# Mutating a nanobody against ribosomal protein bL21

The target is large ribosomal subunit protein bL21: MYAVFQSGGKQHRVSEGQTIRLEKLDIATGETIEFDQVLMIANGEEINIGAPLVDGGKIKAEIIAHGRGEKIKIVKFRRRKHYRKQQGHRQWFTDVKITGISA

The starting binder is a 124-residue nanobody: ELQLVESGGGLVQAGGSLTVSCAASGRLANILLSGWSRQAPGKERELVAGIFYYGLTFYADSVKGRFTISRDNAKNTLYLQMNSLKPEDTAMYYCAAWAGNGGHGRGTKNDAYWGQGTQVTVSG

Modelled complex:
């Protein structure tokens, strides 16, 4: 059984027990989260495909760790001046373990 | 009724590339997902690549970065570009499509349509 879900503008194909890396989530390590942007769920040959989302589709995950990714080069465009506060140049990430897939 | 016909299979050396094609004809309405599944001898069928009706794609981990699915809507043709082929990619490759069941698009029971398959054999 696997699912495809969307998080941070990316599609992730996941199975239960898999650890994946996502863009930062503001949730403490050891806590759980549910993702509801589920695009499909496959159970063997039985495929449940959303249009665009699977109704009642949920992916449960445990927060494993947070960290900073490798430095990346960021091309900045001019923006309205004194309203901009800061520019990040390293991406924070959150690793999650998939603990359940259901619809 | 929707008919799917694969072509382009064959024998290729490890590290090589191959494109398989799937021509669709007949009733094409309400297709939610099109994709490629493969089945090697003694193994279960595996959906290796899919493209949703709204254009997003996904891949099995075993082929990610090596295979590319694409669709030409003007020709009603689905493609799978396979690069950096390995002997374990040897399989019968099936084109598949899943239609909505006519409800409000839940997709909990989809009509599945399959082609006859095209053999890909990777040697060496």
């Amino acid at each position: 059984m696997y699912a495809v879900f969307q998080s941070g503008g990316k599609q992730h194909r996941v199975s239960e027990g898999q650890t994946i890396r996502l863009e930062k989530l503001d949730i403490a390590t050891g806590e759980t989260i549910e993702f509801d942007q589920v695009l499909m769920i496959a159970n063997g040959e039985e495929i449940n495909i959303g249009a665009p989302l699977v109704d009642g589709g949920k992916i449960k995950a445990e927060i494993i760790a947070h960290g900073r990714g490798e430095k990346i080069k960021i091309v900045k465009f001019r923006r309205r001046k004194h309203y901009r506060k800061q520019q990040g140049h390293r991406q924070w990430f959150t690793d999650v373990k998939i603990t359940g897939i259901s619809a | 009724e929707l008919q799917l016909v694969e072509s382009g299979g064959g024998l290729v050396q490890a590290g090589g590339s191959l494109t398989v094609s799937c021509a669709a004809s007949g009733r094409l309405a309400n297709i939610l997902l099109s994709g490629w599944s493969r089945q090697a001898p003694g193994k279960e069928r595996e959906l290796v690549a899919g493209i949703f009706y709204y254009g997003l794609t996904f891949y099995a981990d075993s082929v990610k970065g090596r295979f590319t699915i694409s669709r030409d809507n003007a020709k009603n043709t689905l493609y799978l570009q396979m690069n950096s082929l390995k002997p374990e990619d040897t399989a019968m490759y099936y084109c598949a499509a899943w239609a909505g069941n006519g409800g409000h698009g839940r997709g909990t029971k989809n009509d599945a349509y399959w082609g006859q398959g095209t053999q890909v054999t990777v040697s060496g």

Residues are numbered sequentially along each chain, without an antibody numbering scheme. All structures and effects on binding are computed, and none has been tested experimentally.

The site combines hydrophobic strand residues of the target (V4, L39, M40, I47, I49) with its loop residues A51 and P52 and polar side chains such as Q11 and E45. All three binder CDR loops touch it, and binder framework residue R45 forms a salt bridge with target E45.

## 1. Candidate N110R

N110R leaves the nanobody, by prediction, an about equally good binder. In CDR3, N110 rests against target I49, whereas the longer, charged arginine only grazes it. That packing may therefore contribute little. The starting design is kept.

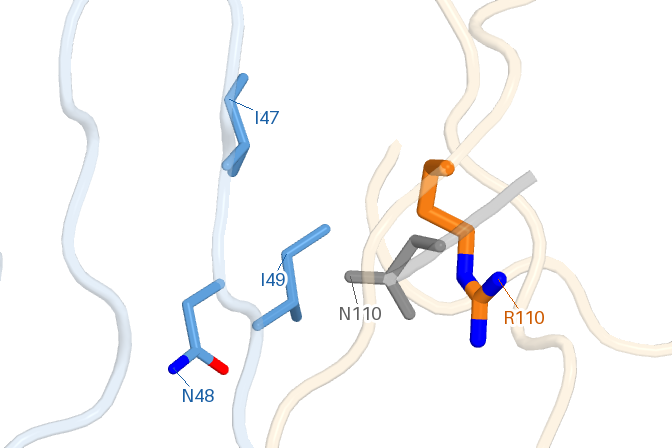
N110R, with the old side chain in gray, the new one in orange and target I47, N48 and I49 in blue. Only one of the repeated predictions is pictured each time, with dashes for its possible hydrogen bonds; the description keeps to bonds found in a majority of the models.

## 2. Candidate R106I, G107R

Model output for R106I with G107R: essentially unaltered binding to the target. In CDR3, isoleucine gives up the salt bridge from R106 to target D55 and only brushes target I47. R107 packs against I47 and hydrogen-bonds to it backbone to backbone, while binder K109 gains contact with target E45. Gains and losses may cancel, and neither mutation is kept.

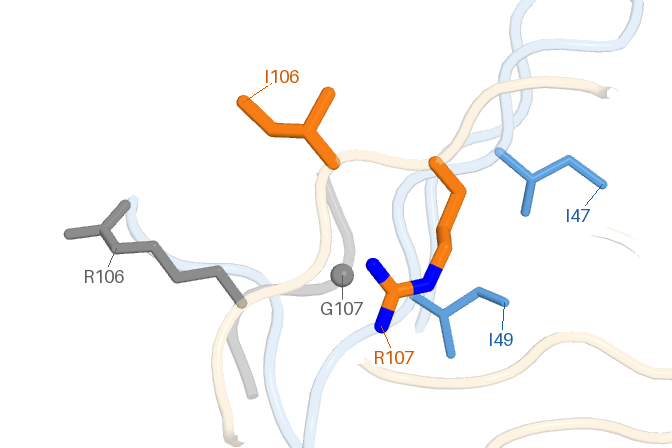
R106I and G107R near target I47 and I49, with the old binder superimposed on the new pose.

## 3. Candidate Y54L, G107T

Y54L with G107T seems to diminish predicted affinity greatly. Beforehand, Y54 in CDR2 lies against target P52 and G107 skims target N48; afterward, the binder cannot be placed reliably. Aromatic rings stack well on proline, so losing the tyrosine could matter, but the threonine may share responsibility. Both are discarded.

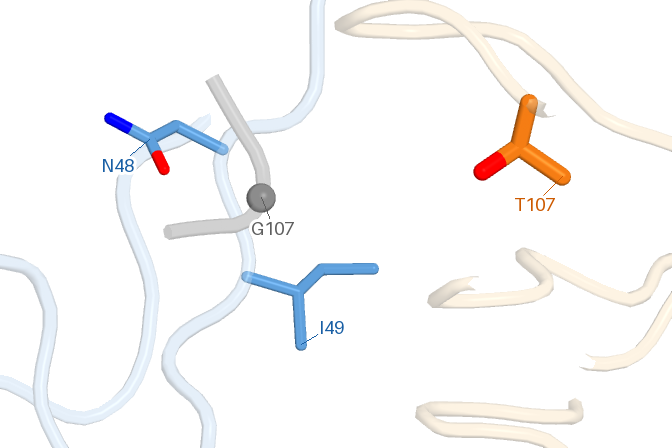
G107T near target N48 and I49, with the variant superimposed on the earlier pose.

## 4. Candidate F52E, N110Y

In the F52E, N110Y variant, the binder's modeled hold on the target is far weaker. F52 in CDR2 normally nestles against target L39, M40 and I49, and N110 also meets I49. The variant has no dependable binding mode and is dropped. Burying a carboxylate among hydrophobic groups is a plausible cost, although the bulky tyrosine may also interfere.

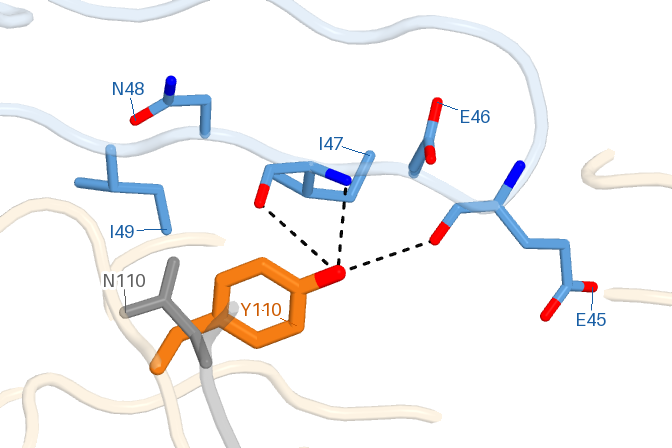
N110Y near target E45, E46, I47, N48 and I49.

## 5. Candidate R106V, G107V

Relative to the best design so far, R106V with G107V is predicted to be beneficial for binding. V106 exchanges the salt bridge to target D55 for light contact with target I47, N48 and I49. V107 packs against N48, which glycine only skimmed, and binder Y54 gains a hydrogen bond to the backbone of target P52. Valine favors an extended backbone, which may help CDR3 lie along the target strand. Both mutations are carried forward.

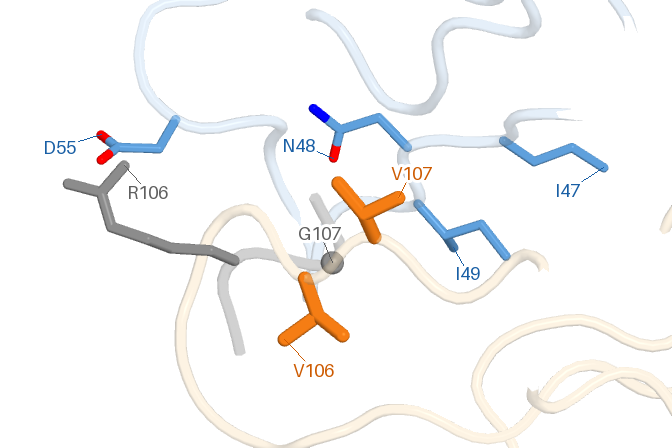
R106V and G107V near target I47, N48, I49 and D55.

## 6. Candidate L33E, F58Y

L33E with F58Y leaves the nanobody a much weaker binder in the prediction. L33 in CDR1 contacts target I49, and F58 in CDR2 covers target V4 and M40. The mutations bring a charge and a hydroxyl to these nonpolar surfaces, where either could be costly to bury. No credible complex emerges, and both are rejected.

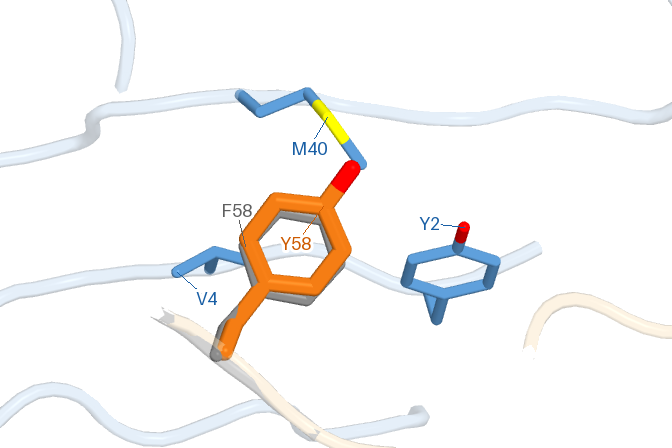
F58Y near target Y2, V4 and M40, with the variant superimposed on the earlier pose.

## 7. Candidate F52N, T108L

Model output for F52N with T108L: severely impaired binding to the target. Small, polar asparagine is probably a poor substitute for the ring against target L39, M40 and I49. T108 in CDR3 only brushes target I47 and I49, and the variant's placement is too uncertain to show what leucine does. Neither is retained.

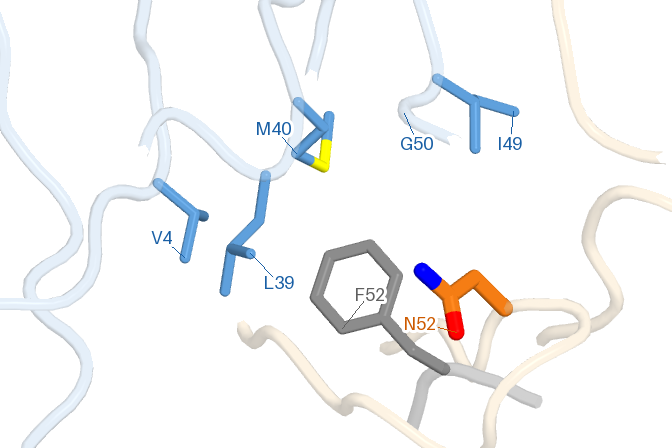
F52N near target V4, L39, M40, I49 and G50.

## 8. Candidate F58V, Y59W

F58V with Y59W seems to diminish computed affinity sharply. Valine may be too short to reach target V4 and M40 as F58 does, while tryptophan enlarges a neighboring CDR2 residue that scarcely meets target R13. No trustworthy complex is available to check either idea, and the pair is dropped.

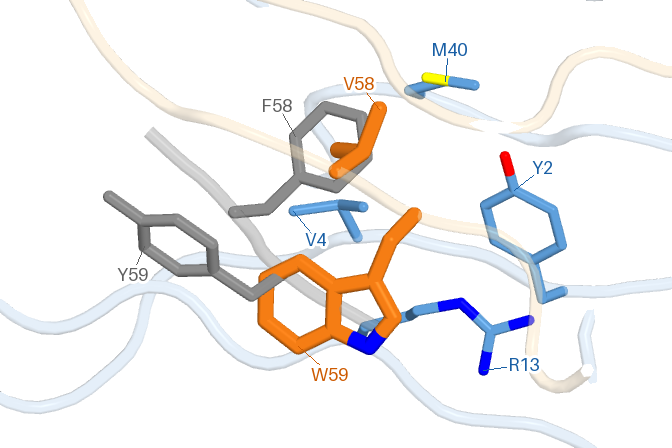
F58V and Y59W near target Y2, V4, R13 and M40.

## 9. Candidate F52W, V106L

In the F52W, V106L variant, the binder's predicted hold on the target is far weaker. Both positions stay hydrophobic, yet the binder finds no convincing position, which suggests that shape matters too. Tryptophan may fit poorly against target L39, M40 and I49, or leucine may disturb CDR3 beside target I47 to I49. Both are discarded.

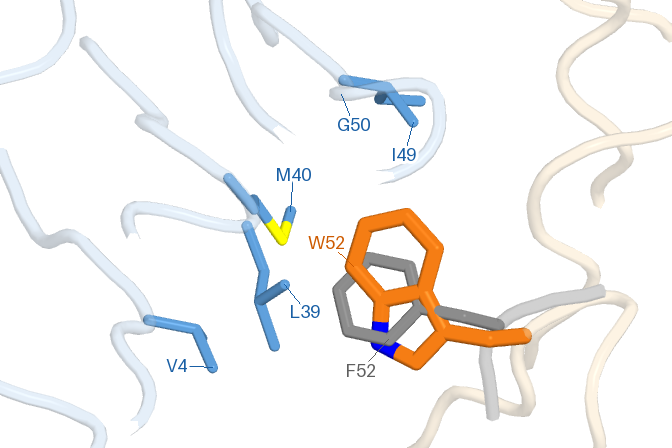
F52W near target V4, L39, M40, I49 and G50.

## 10. Candidate Y59P, V106T

Relative to the best design so far, Y59P with V106T is expected to be detrimental to binding. P59 grazes target R13 as tyrosine did, T106 advances from light contact to packing against target E46 and N48, and the backbone of binder L47 gains a hydrogen bond to R13. These contacts do not explain the decline, though proline might strain the binder's backbone. Neither mutation is kept.

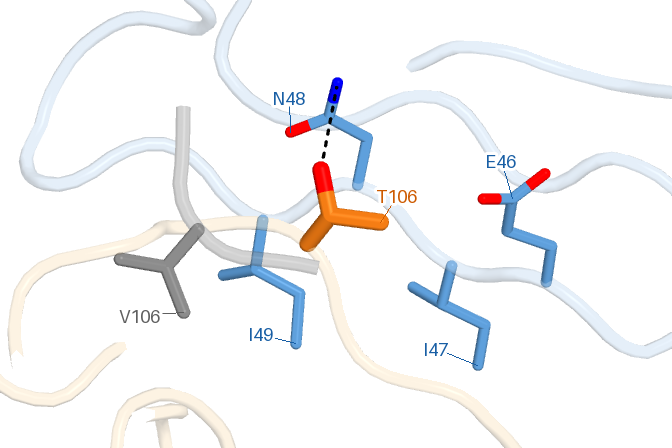
V106T near target E46, I47, N48 and I49.

## 11. Candidate K109M

K109M leaves the nanobody a stronger binder in the model. K109 in CDR3 only skims target E45, E46 and I47. Methionine packs against E45 and I47 and forms a backbone-to-backbone hydrogen bond with E45, while binder V106 settles against target E46. An uncharged, flexible side chain probably suits I47 better than lysine does, letting the two backbones pair. K109M is carried forward.

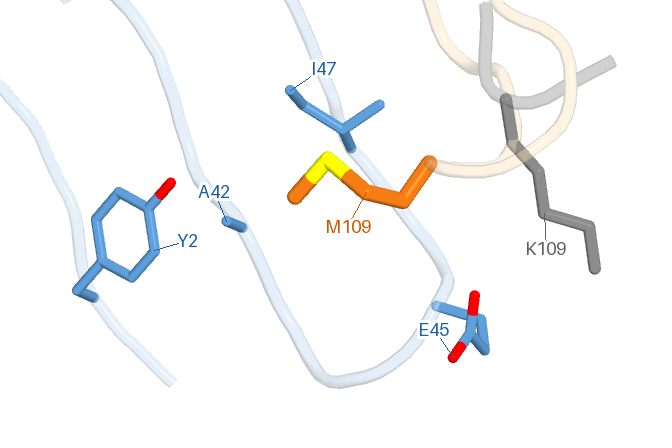
K109M near target Y2, A42, E45 and I47, with the old binder superimposed on the new pose.

## 12. Candidate L33H, F52L

Model output for L33H with F52L: greatly impaired binding to the target. Both original residues press on target I49, and F52 also reaches target L39 and M40. Histidine adds polarity and leucine removes the flat ring, so either could spoil this packing. The new contacts cannot be assigned with confidence, and the pair is rejected.

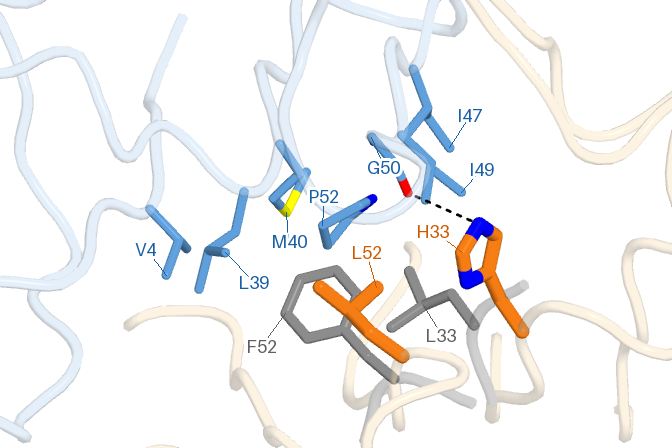
L33H and F52L near target V4, L39, M40, I47, I49, G50 and P52.

## 13. Candidate L56A, N110R

L56A with N110R seems to enhance predicted affinity. A56 in CDR2 rests against target Q11 as leucine did, and binder position 110, which by now only brushes target E45, still does so as arginine. The contacts thus offer no clear explanation. N110R alone is neutral in candidate 1, but CDR3 has since changed, so the gain cannot be assigned to L56A. Both are carried forward.

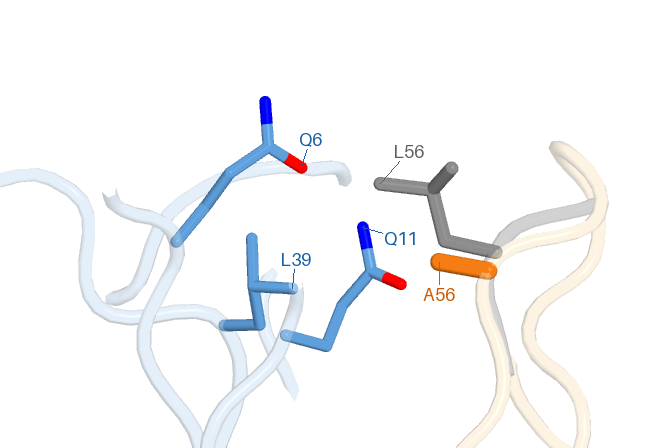
L56A near target Q6, Q11 and L39.

## 14. Candidate L33P

In the L33P variant, the binder's computed hold on the target is far weaker. Leucine packs against target I49, whereas the proline variant yields no reliable complex. Proline both shortens the side chain's reach and restricts the backbone, so lost packing, a distorted CDR1 or both could be responsible. L33 stays.

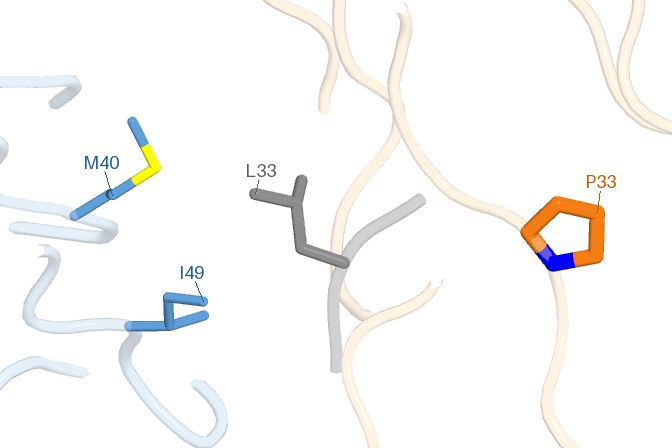
L33P near target M40 and I49, with the variant superimposed on the earlier pose.

## 15. Candidate G105N

Relative to the best design so far, G105N is predicted to be roughly neutral for binding. In CDR3, asparagine keeps glycine's backbone pairing with target I49 and adds packing and a further hydrogen bond to that residue's backbone. Binder Y53 gains a hydrogen bond to the backbone of target A51, but binder M109 loses its packing against target E45, perhaps offsetting the gains. G105 stays.

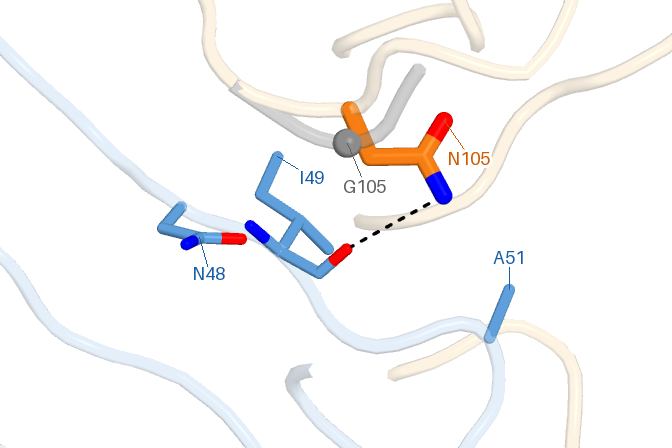
G105N near target N48, I49 and A51.

## 16. Candidate F52V, A56V

F52V with A56V is predicted to leave the nanobody a much weaker binder. V52 probably cannot span target L39, M40 and I49 as phenylalanine does, and V56 adds branching where alanine meets target Q11. No well-defined complex results, and both are discarded.

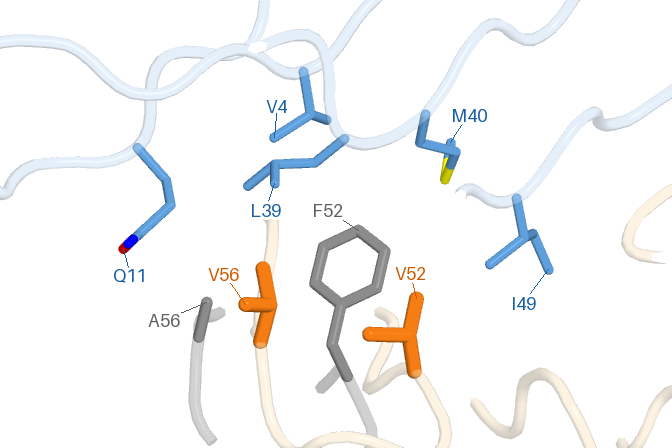
F52V and A56V near target V4, Q11, L39, M40 and I49.

## The final design and what the target favors

Candidate 13 is the best overall, with a confidently modeled interface and far better predicted binding than the start. It carries L56A, R106V, G107V, K109M and N110R: ELQLVESGGGLVQAGGSLTVSCAASGRLANILLSGWSRQAPGKERELVAGIFYYGATFYADSVKGRFTISRDNAKNTLYLQMNSLKPEDTAMYYCAAWAGNGGHGVVTMRDAYWGQGTQVTVSG

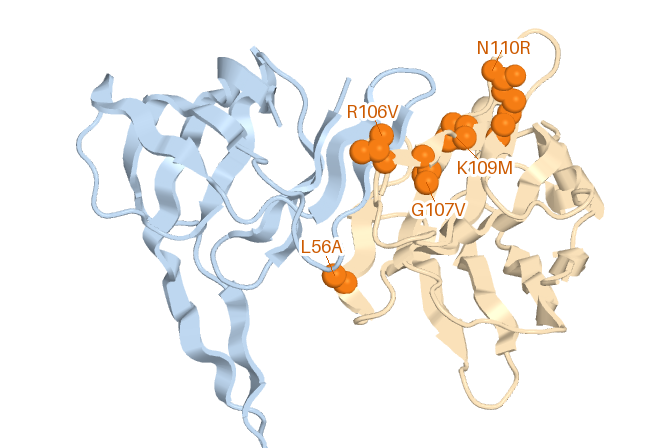
The final complex, with the target in pale blue, the binder in pale orange and side chains that differ from the start as orange spheres.

The predictions favor a closely fitted hydrophobic center. Binder L32, L33, F52 and W98 surround target I49, with F52 also covering target L39 and M40. Binder F58 lies over target V4 and M40, while Y53 and Y54 meet target A51 and P52. Alanine suffices at binder position 56.

In CDR3, they favor backbone pairing of binder G105, V107 and M109 with target I49, I47 and E45, respectively. Valines at 106 and 107 and methionine at 109 suit this arrangement, and the salt bridge to target D55 appears dispensable.

They argue against proline at binder position 33 and caution against changing the polarity or shape of L33, F52, Y54 or F58. Every candidate altering one of these fares far worse, although only L33P isolates the effect. Extra contacts at the rim do not by themselves ensure better predicted binding.